The starting design was a nanobody directed against a NIPSNAP domain-containing protein from Bacilli. Residues are numbered sequentially along each chain, not by an antibody convention.

Target: MEVRLTKYRIKEGKSKRVDEWMDMLNENMDKVLIILKNENLYVETMFREKSSDGEFLYWYAIKGREVEVELTEEETNNKNEIIKKHMEFWEECIVPEEQPVINTEVVMIPKNIQEKMN

Starting nanobody: QVQLQESGGGLVQAGSSLRLACAATGSTDSIFKIGWYRQAPGKQRGMVAIIKSSGGTEYADSVKGRFTISRDNAKNTVYLQMNSLKPEDTATYYCHAKAYGGGWFDLKVLEYWGQGTQVTVSS

Predicted starting complex, target first:
Amino acid sequence: MEVRLTKYRIKEGKSKRVDEWMDMLNENMDKVLIILKNENLYVETMFREKSSDGEFLYWYAIKGREVEVELTEEETNNKNEIIKKHMEFWEECIVPEEQPVINTEVVMIPKNIQEKMN
Amino acid sequence: QVQLQESGGGLVQAGSSLRLACAATGSTDSIFKIGWYRQAPGKQRGMVAIIKSSGGTEYADSVKGRFTISRDNAKNTVYLQMNSLKPEDTATYYCHAKAYGGGWFDLKVLEYWGQGTQVTVSS
């Protein structure tokens, strides 16, 4: 199990496009969940912050070990469609730089939930 | 991997039209952006026209209104219709694609270039 938080800088003037990006993910949650199943991701959350230093997107995730997952042709097409839209937004909105991973100090997951995460 | 093959270049007179084609093969399902760049001798390679998998297009100011990019998804081919050609359009035209690689958690941008096709516009 891997827990990661990554910080991304949003390009100046792209705040509204990031709104559209987040709307795309929320409106297509059923297809997003296919991606999570395929990648053995348990939790993903994106946070946005605006400060004097800029505007940032934080990507928090809990990923299990890689597993082989059988997807139908329709599921595969839906997954690929969402990934492509995501990449278009990412390239448009995010400053291309090394993406600093924020240090993880403590992971607190109740035992009954953690047992569902491998 | 993605392979890109350009065609349609040549020598034409000013005011003429040409249609470039870029056929994509290989792992083409991962391409999210594809288009054309050009480079004249002694110049930097510059964007000409780009089409996104979502359908959005972008053009260099110098070609707006004269060039049109389009895509045939069934053939995995992108076209550049070049109208009202000028001597300043003389360059090697390169097909360029961006594709995603890696997993969702560690997505990467992969870039692919064609070998280029020469367009020469005589006055």
């Amino acid at each position: 199990m891997e827990v990661r938080l990554t910080k991304y800088r949003i390009k100046e003037g792209k705040s509204k496009r990031v709104d559209e990006w987040m709307d795309m993910l929320n409106e297509n949650m059923d297809k997003v969940l296919i991606i999570l199943k395929n990648e053995n991701l348990y939790v993903e959350t994106m946070f946005r912050e605006k400060s004097s230093d800029g505007e940032f997107l934080y990507w928090y995730a809990i990923k299990g070990r890689e597993v082989e997952v059988e997807l139908t042709e329709e599921e595969t097409n839906n997954k690929n469609e969402i990934i492509k839209k995501h990449m278009e937004f990412w390239e448009e909105c995010i400053v291309p730089e090394e993406q600093p991973v924020i240090n993880t100090e403590v992971v607190m997951i109740p035992k009954n939930i953690q047992e569902k995460m491998n | 991997q993605v392979q890109l093959q350009e065609s349609g270049g040549g020598l034409v007179q000013a005011g003429s039209s040409l249609r470039l084609a870029c056929a994509a093969t290989g792992s083409t399902d991962s391409i999210f952006k594809i288009g054309w760049y050009r480079q004249a001798p002694g110049k930097q390679r510059g964007m000409v026209a780009i089409i996104k998998s979502s359908g959005g297009t972008e053009y260099a100011d110098s070609v707006k209104g004269r060039f049109t990019i389009s895509r045939d998804n069934a053939k995995n081919t992108v076209y550049l219709q070049m109208n009202s050609l000028k001597p300043e359009d003389t360059a090697t035209y390169y097909c360029h694609a961006k594709a995603y690689g890696g997993g969702w958690f560690d997505l990467k941008v992969l870039e692919y270039w064609g070998q280029g096709t020469q367009v020469t516009v005589s006055s």

All three binding loops met the target helix running from N80 to E91. In CDR1, the backbone of D29 bonded to target K84, and F32 lay across K84, M87 and E88. In CDR2, S53 and S54 hydrogen-bonded to target E88, while binder K33 and K98 formed salt bridges with E91. CDR3 set Y100 and L107 against target I83 and M87, then reached toward the strands with W104 and F105.

All structures and binding effects described here were computed, not measured, with each verdict resting on a model's assessment of the interface. Each mutant was compared with the template, meaning the best design up to that point.

The CDR2 mutation S54N greatly reduced predicted binding. The serine had held target E88 through both backbone and side-chain hydrogen bonds, whereas the mutant could not be placed reliably on the target. Asparagine's longer amide may have suited that geometry poorly, but no dependable structure was available to show it.

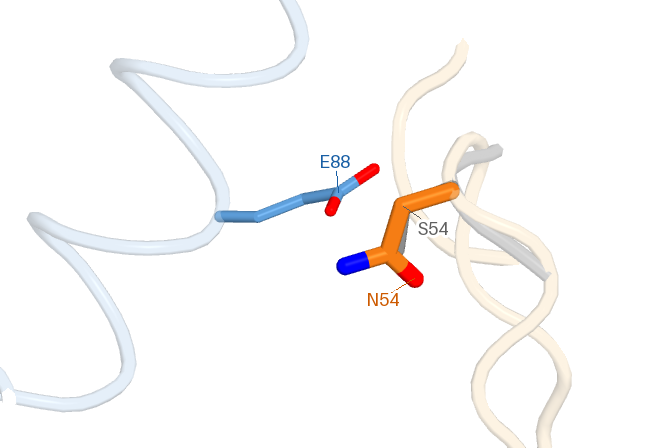
S54N is overlaid on the template's pose near E88, with the old side chain in gray, the new one in orange and target residues in blue. These views use one predicted model apiece and draw its polar contacts as dashes; the discussion ignores those that don't recur across predictions.

Y100H, in CDR3, left predicted binding essentially unchanged. The smaller ring stayed against target I83 but gave up tyrosine's hydrogen bond to N80 and its contact with M87. Binder L107 gained contacts with target W59 and H86, perhaps compensating. The template kept its tyrosine.

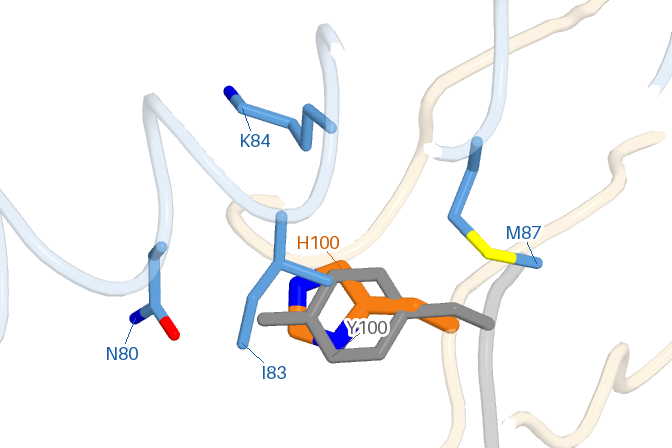
Y100H is shown with target N80, I83, K84 and M87.

With Y100F, predicted binding improved. Removing the hydroxyl ended the hydrogen bond to target N80, and the ring now rested against N80, I83 and K84. Elsewhere, binder F32 reached target E91 and the F105 backbone bonded to E39. The site appeared to value a nonpolar ring more than the hydrogen bond, and this mutant became the template.

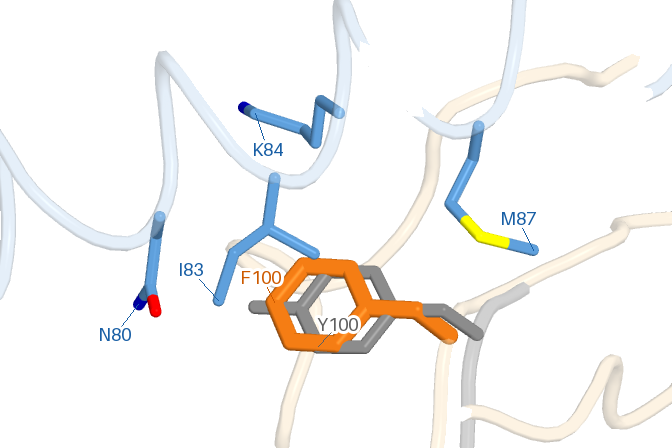
Y100F is shown among target N80, I83, K84 and M87.

The pair S30Y/F105N was predicted to be very harmful. Binder residue 30, which had only grazed target K84, now reached E39, I83 and M87. At 105, asparagine bonded to target E44 and touched W59 and A61, but lost phenylalanine's contacts with E2, R4, L41 and K63. The nanobody shifted, and D29 and F32 both let go of K84. Either added bulk in CDR1 or the missing ring in CDR3 could have been responsible.

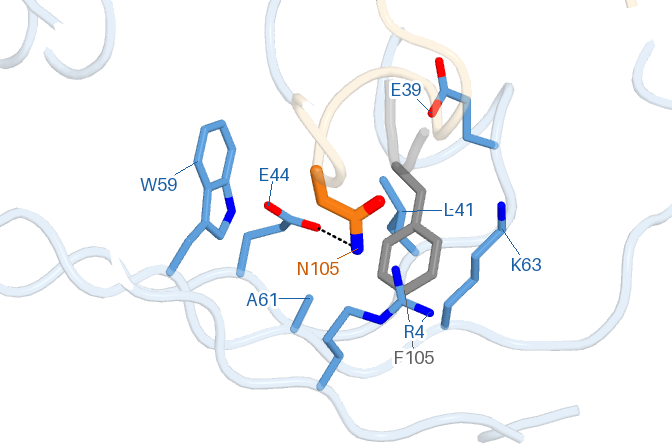
F105N is shown with target R4, E39, L41, E44, W59, A61 and K63.

F100L reduced predicted binding. Leucine touched target M87 instead of N80, I83 and K84, and the backbones of binder W104 and F105 lost their hydrogen bonds to E39. Since all the aromatic residues tried here had fared better, a flat ring probably helped to seat CDR3 in a way that a branched side chain could not.

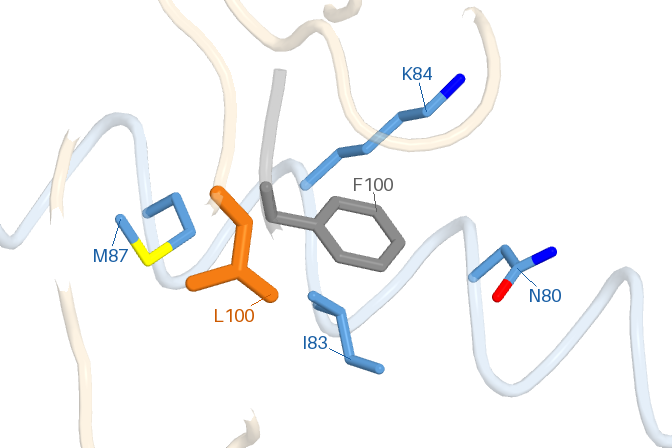
F100L is shown beside target N80, I83, K84 and M87.

Predicted binding was about the same with S30T/F100Y, and the template was retained. Threonine, like serine, only brushed target K84, while the restored tyrosine bonded to N80 again and lay against I83, K84 and M87. Given the earlier gain from Y100F, either phenylalanine's advantage was modest or threonine offset its loss.

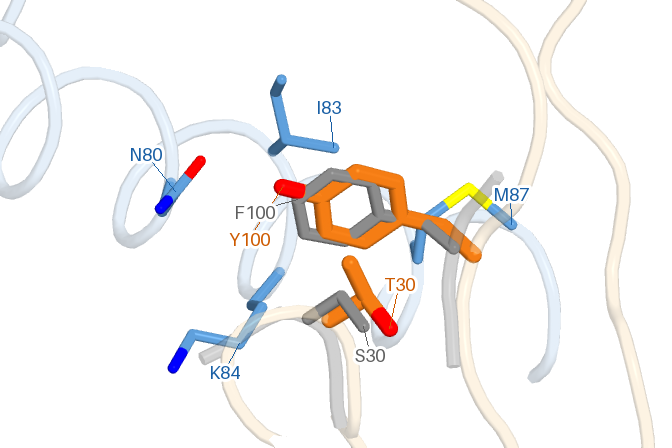
S30T and F100Y are shown with target N80, I83, K84 and M87.

S54Y/F105W was predicted to be helpful. Tyrosine gave up serine's side-chain bond to target E88 but kept the backbone bond and spread across E81, K84, K85 and E88. These charged residues have hydrocarbon stems that can support a ring. Binder G55 gained a backbone bond to E88, while S53 lost its side-chain bond. Tryptophan at 105 kept phenylalanine's partners, target E2, R4, L41, A61 and K63, along with the backbone bonds to R4 and E39. Both mutations entered the template, and their separate contributions remained unknown.

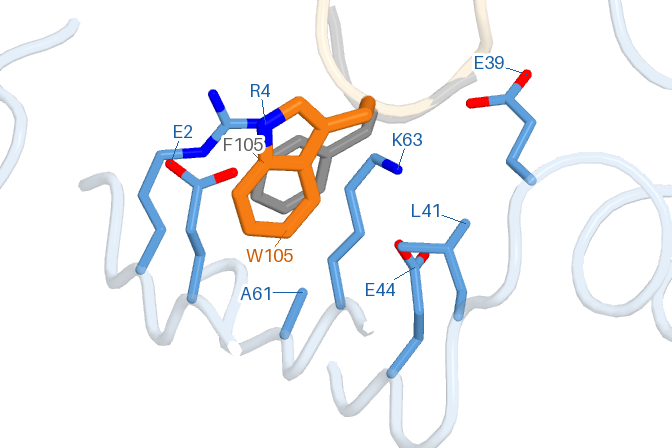
F105W is shown with target E2, R4, E39, L41, E44, A61 and K63.

Y54H lowered predicted binding. Histidine hydrogen-bonded to target E88 through its side chain but no longer reached E81, and the backbone bonds from binder residues 54 and 55 to E88 disappeared. A smaller, more polar ring seemed a poor exchange for tyrosine's coverage of the helix.

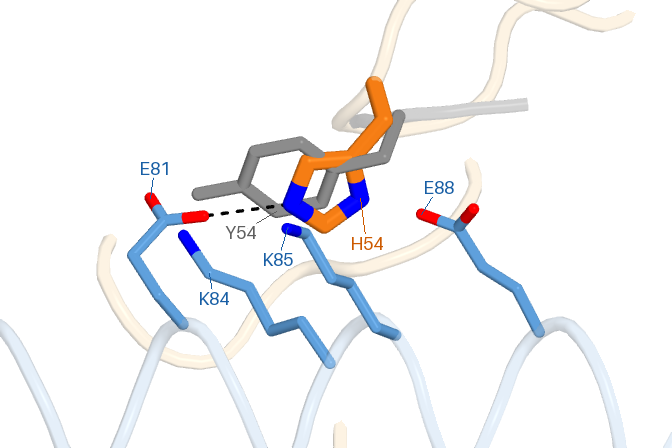
Y54H is shown against target E81, K84, K85 and E88.

Next door, S53R was predicted to be severely harmful. The serine had bonded to target E88 through its backbone, and with arginine no trustworthy binding arrangement emerged. A positive charge might look attractive near E88, but the long side chain may have lacked room or been repelled by target K84.

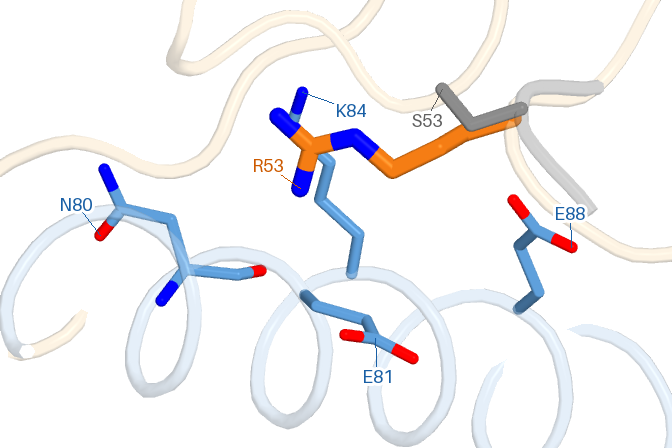
S53R is overlaid on the template's pose near target N80, E81, K84 and E88.

In CDR1, F32L sharply reduced predicted binding. Leucine still met target K84, M87 and E88 but fell short of E91. The other loops lost backbone bonds too, from binder G55 to target E88 and from W104 to E39. This suggested that a broad ring at 32 supported the seating of the whole interface.

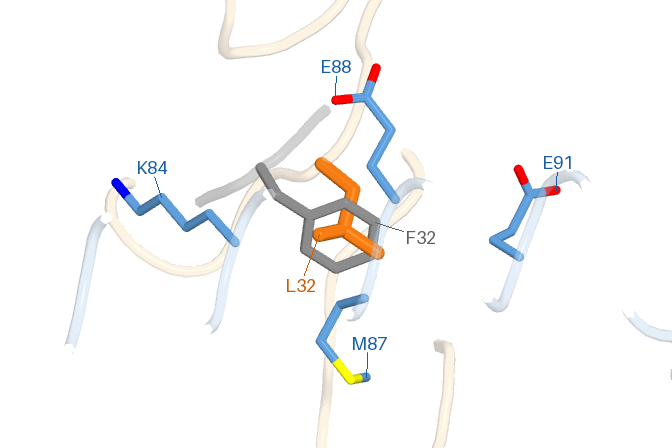
F32L is shown with target K84, M87, E88 and E91.

Predicted binding also fell steeply with D29L, which left the nanobody's placement uncertain. Aspartate had bonded to target K84 through its backbone, something leucine could in principle also do, so the contact alone did not explain the result. The negative charge may have complemented the lysine or helped to shape CDR1.

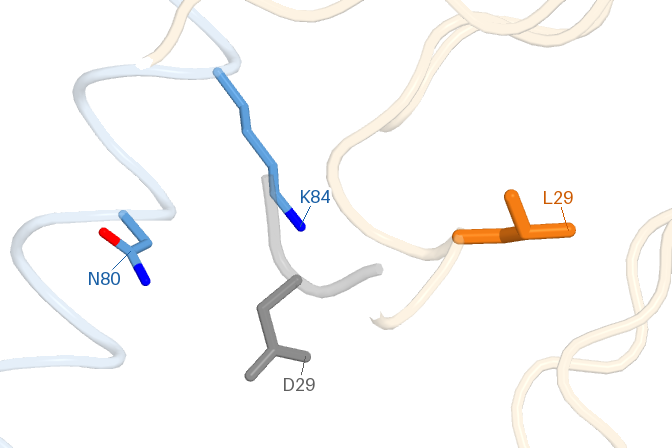
D29L is overlaid on the template's pose beside target N80 and K84.

The double mutant D29I/L107F showed a large drop in predicted binding. It too had no reliable placement, so the fate of the D29 bond to target K84 and the L107 contacts with I83 and M87 could not be followed. Given the D29L result, losing aspartate may have been enough, and phenylalanine at 107 could not be judged separately.

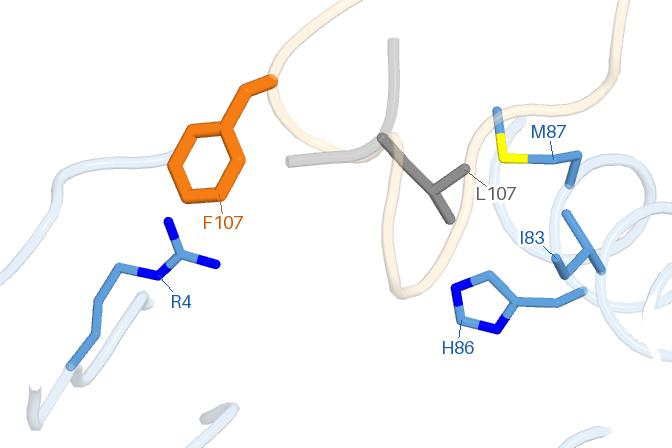
L107F is overlaid on the template's pose among target R4, I83, H86 and M87.

F32W improved predicted binding and was carried forward. Tryptophan covered the same target residues as phenylalanine, K84, M87, E88 and E91, while binder K98 lost some close contact with E91 but kept its salt bridge. With no new partners to explain the gain, the larger ring presumably fitted the existing ones better, consistent with the order of leucine, phenylalanine and tryptophan here.

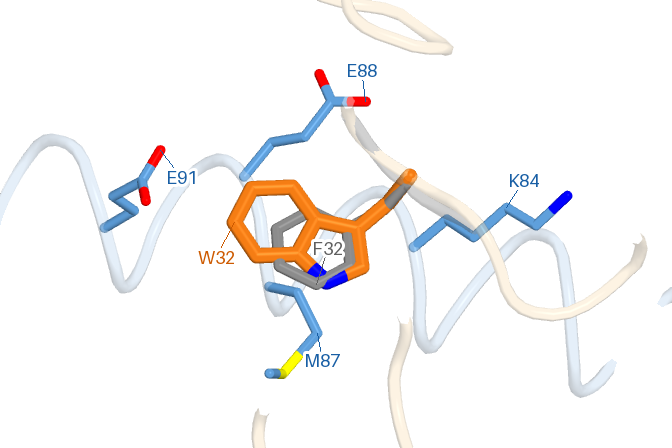
F32W is shown against target K84, M87, E88 and E91.

S30F was predicted to be strongly harmful. Where serine had skimmed target K84, phenylalanine pressed against N80. Further away, binder W105 lost its backbone bonds to target R4 and E39, and W104 traded contact with L41 for E39 and E44. Bulk at 30 apparently disturbed the seating of CDR3, in keeping with the result for S30Y/F105N.

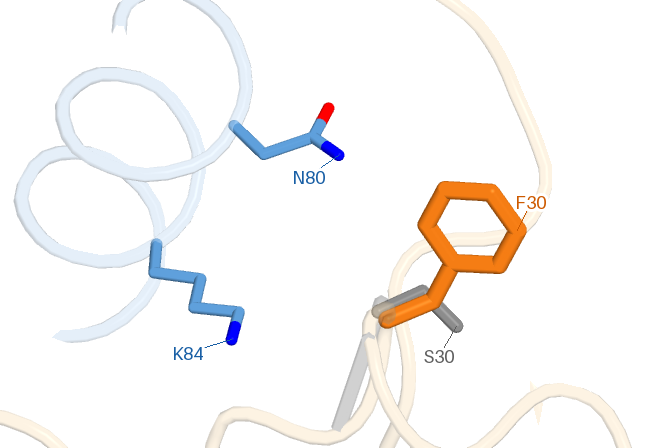
S30F is shown near target N80 and K84.

G55H was predicted to be harmless. Histidine preserved the backbone bond to target E88, added a side-chain bond to it and lay against E88 and F89. These extra contacts brought no clear benefit, so glycine stayed.

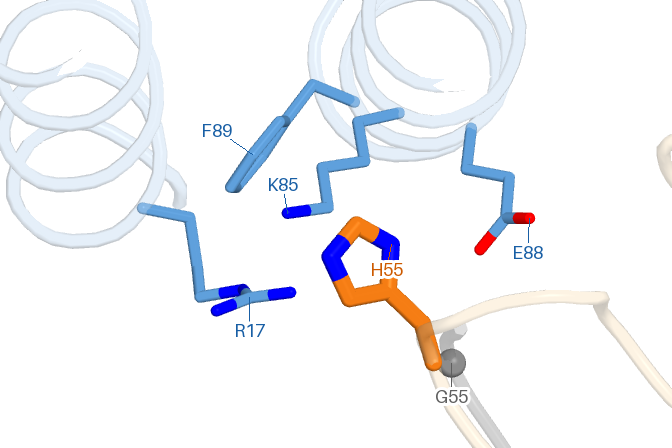
G55H is shown with target R17, K85, E88 and F89.

Y54F likewise left predicted binding unchanged. Phenylalanine reproduced the contacts with target E81, K84, K85 and E88, including the backbone bond, implying that tyrosine's ring mattered more than its hydroxyl. The template kept Y54.

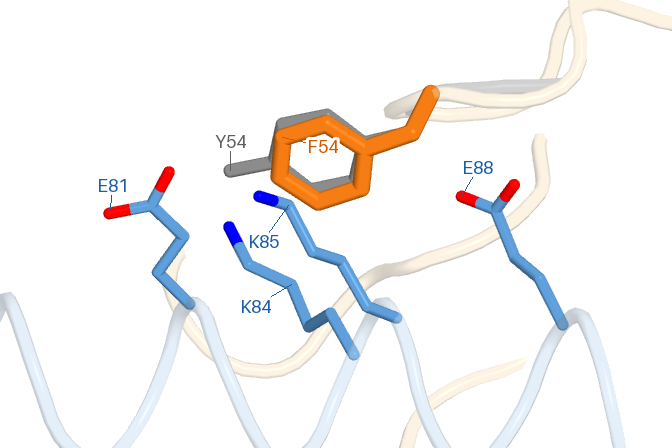
Y54F is shown against target E81, K84, K85 and E88.

The best design overall carried F32W/S54Y/Y100F/F105W. Its interface was modelled with confidence, and its predicted binding was greatly improved over the start.

Final nanobody: QVQLQESGGGLVQAGSSLRLACAATGSTDSIWKIGWYRQAPGKQRGMVAIIKSYGGTEYADSVKGRFTISRDNAKNTVYLQMNSLKPEDTATYYCHAKAFGGGWWDLKVLEYWGQGTQVTVSS

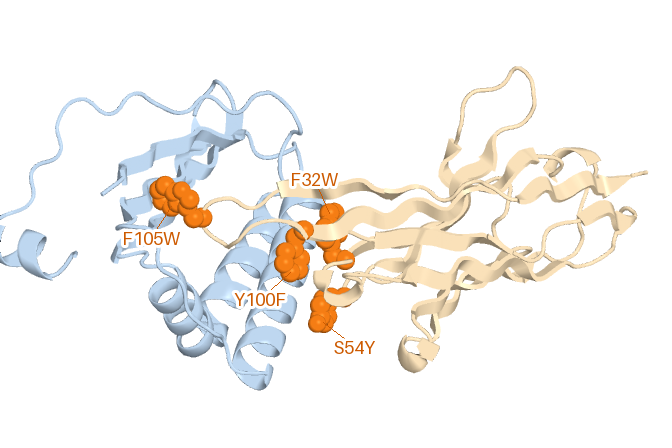
The final complex is shown with the target in pale blue, the binder in pale orange and the mutated side chains as orange spheres.

For this target, the predictions favored aromatic rings laid along the N80 to E91 helix, despite its many charges. Binder position 32 did best with tryptophan, 54 with tyrosine or phenylalanine, and 100 with phenylalanine, though tyrosine was close. At 105, the favored designs had a large aromatic residue against the target strands. Binder W104, nestled among target I35, L41, W59 and I83, and the salt bridges from K33 and K98 to E91 were never varied but remained part of the modelled interface. Better designs also tended to preserve backbone bonds from CDR2 to target E88 and from CDR3 to R4 and E39.

The predictions favored keeping aspartate at binder position 29 and small residues at 30 and 53, while 55 tolerated histidine. They argued against leucine at 29, 32 or 100, a bulky ring at 30, arginine at 53, and asparagine or histidine at 54.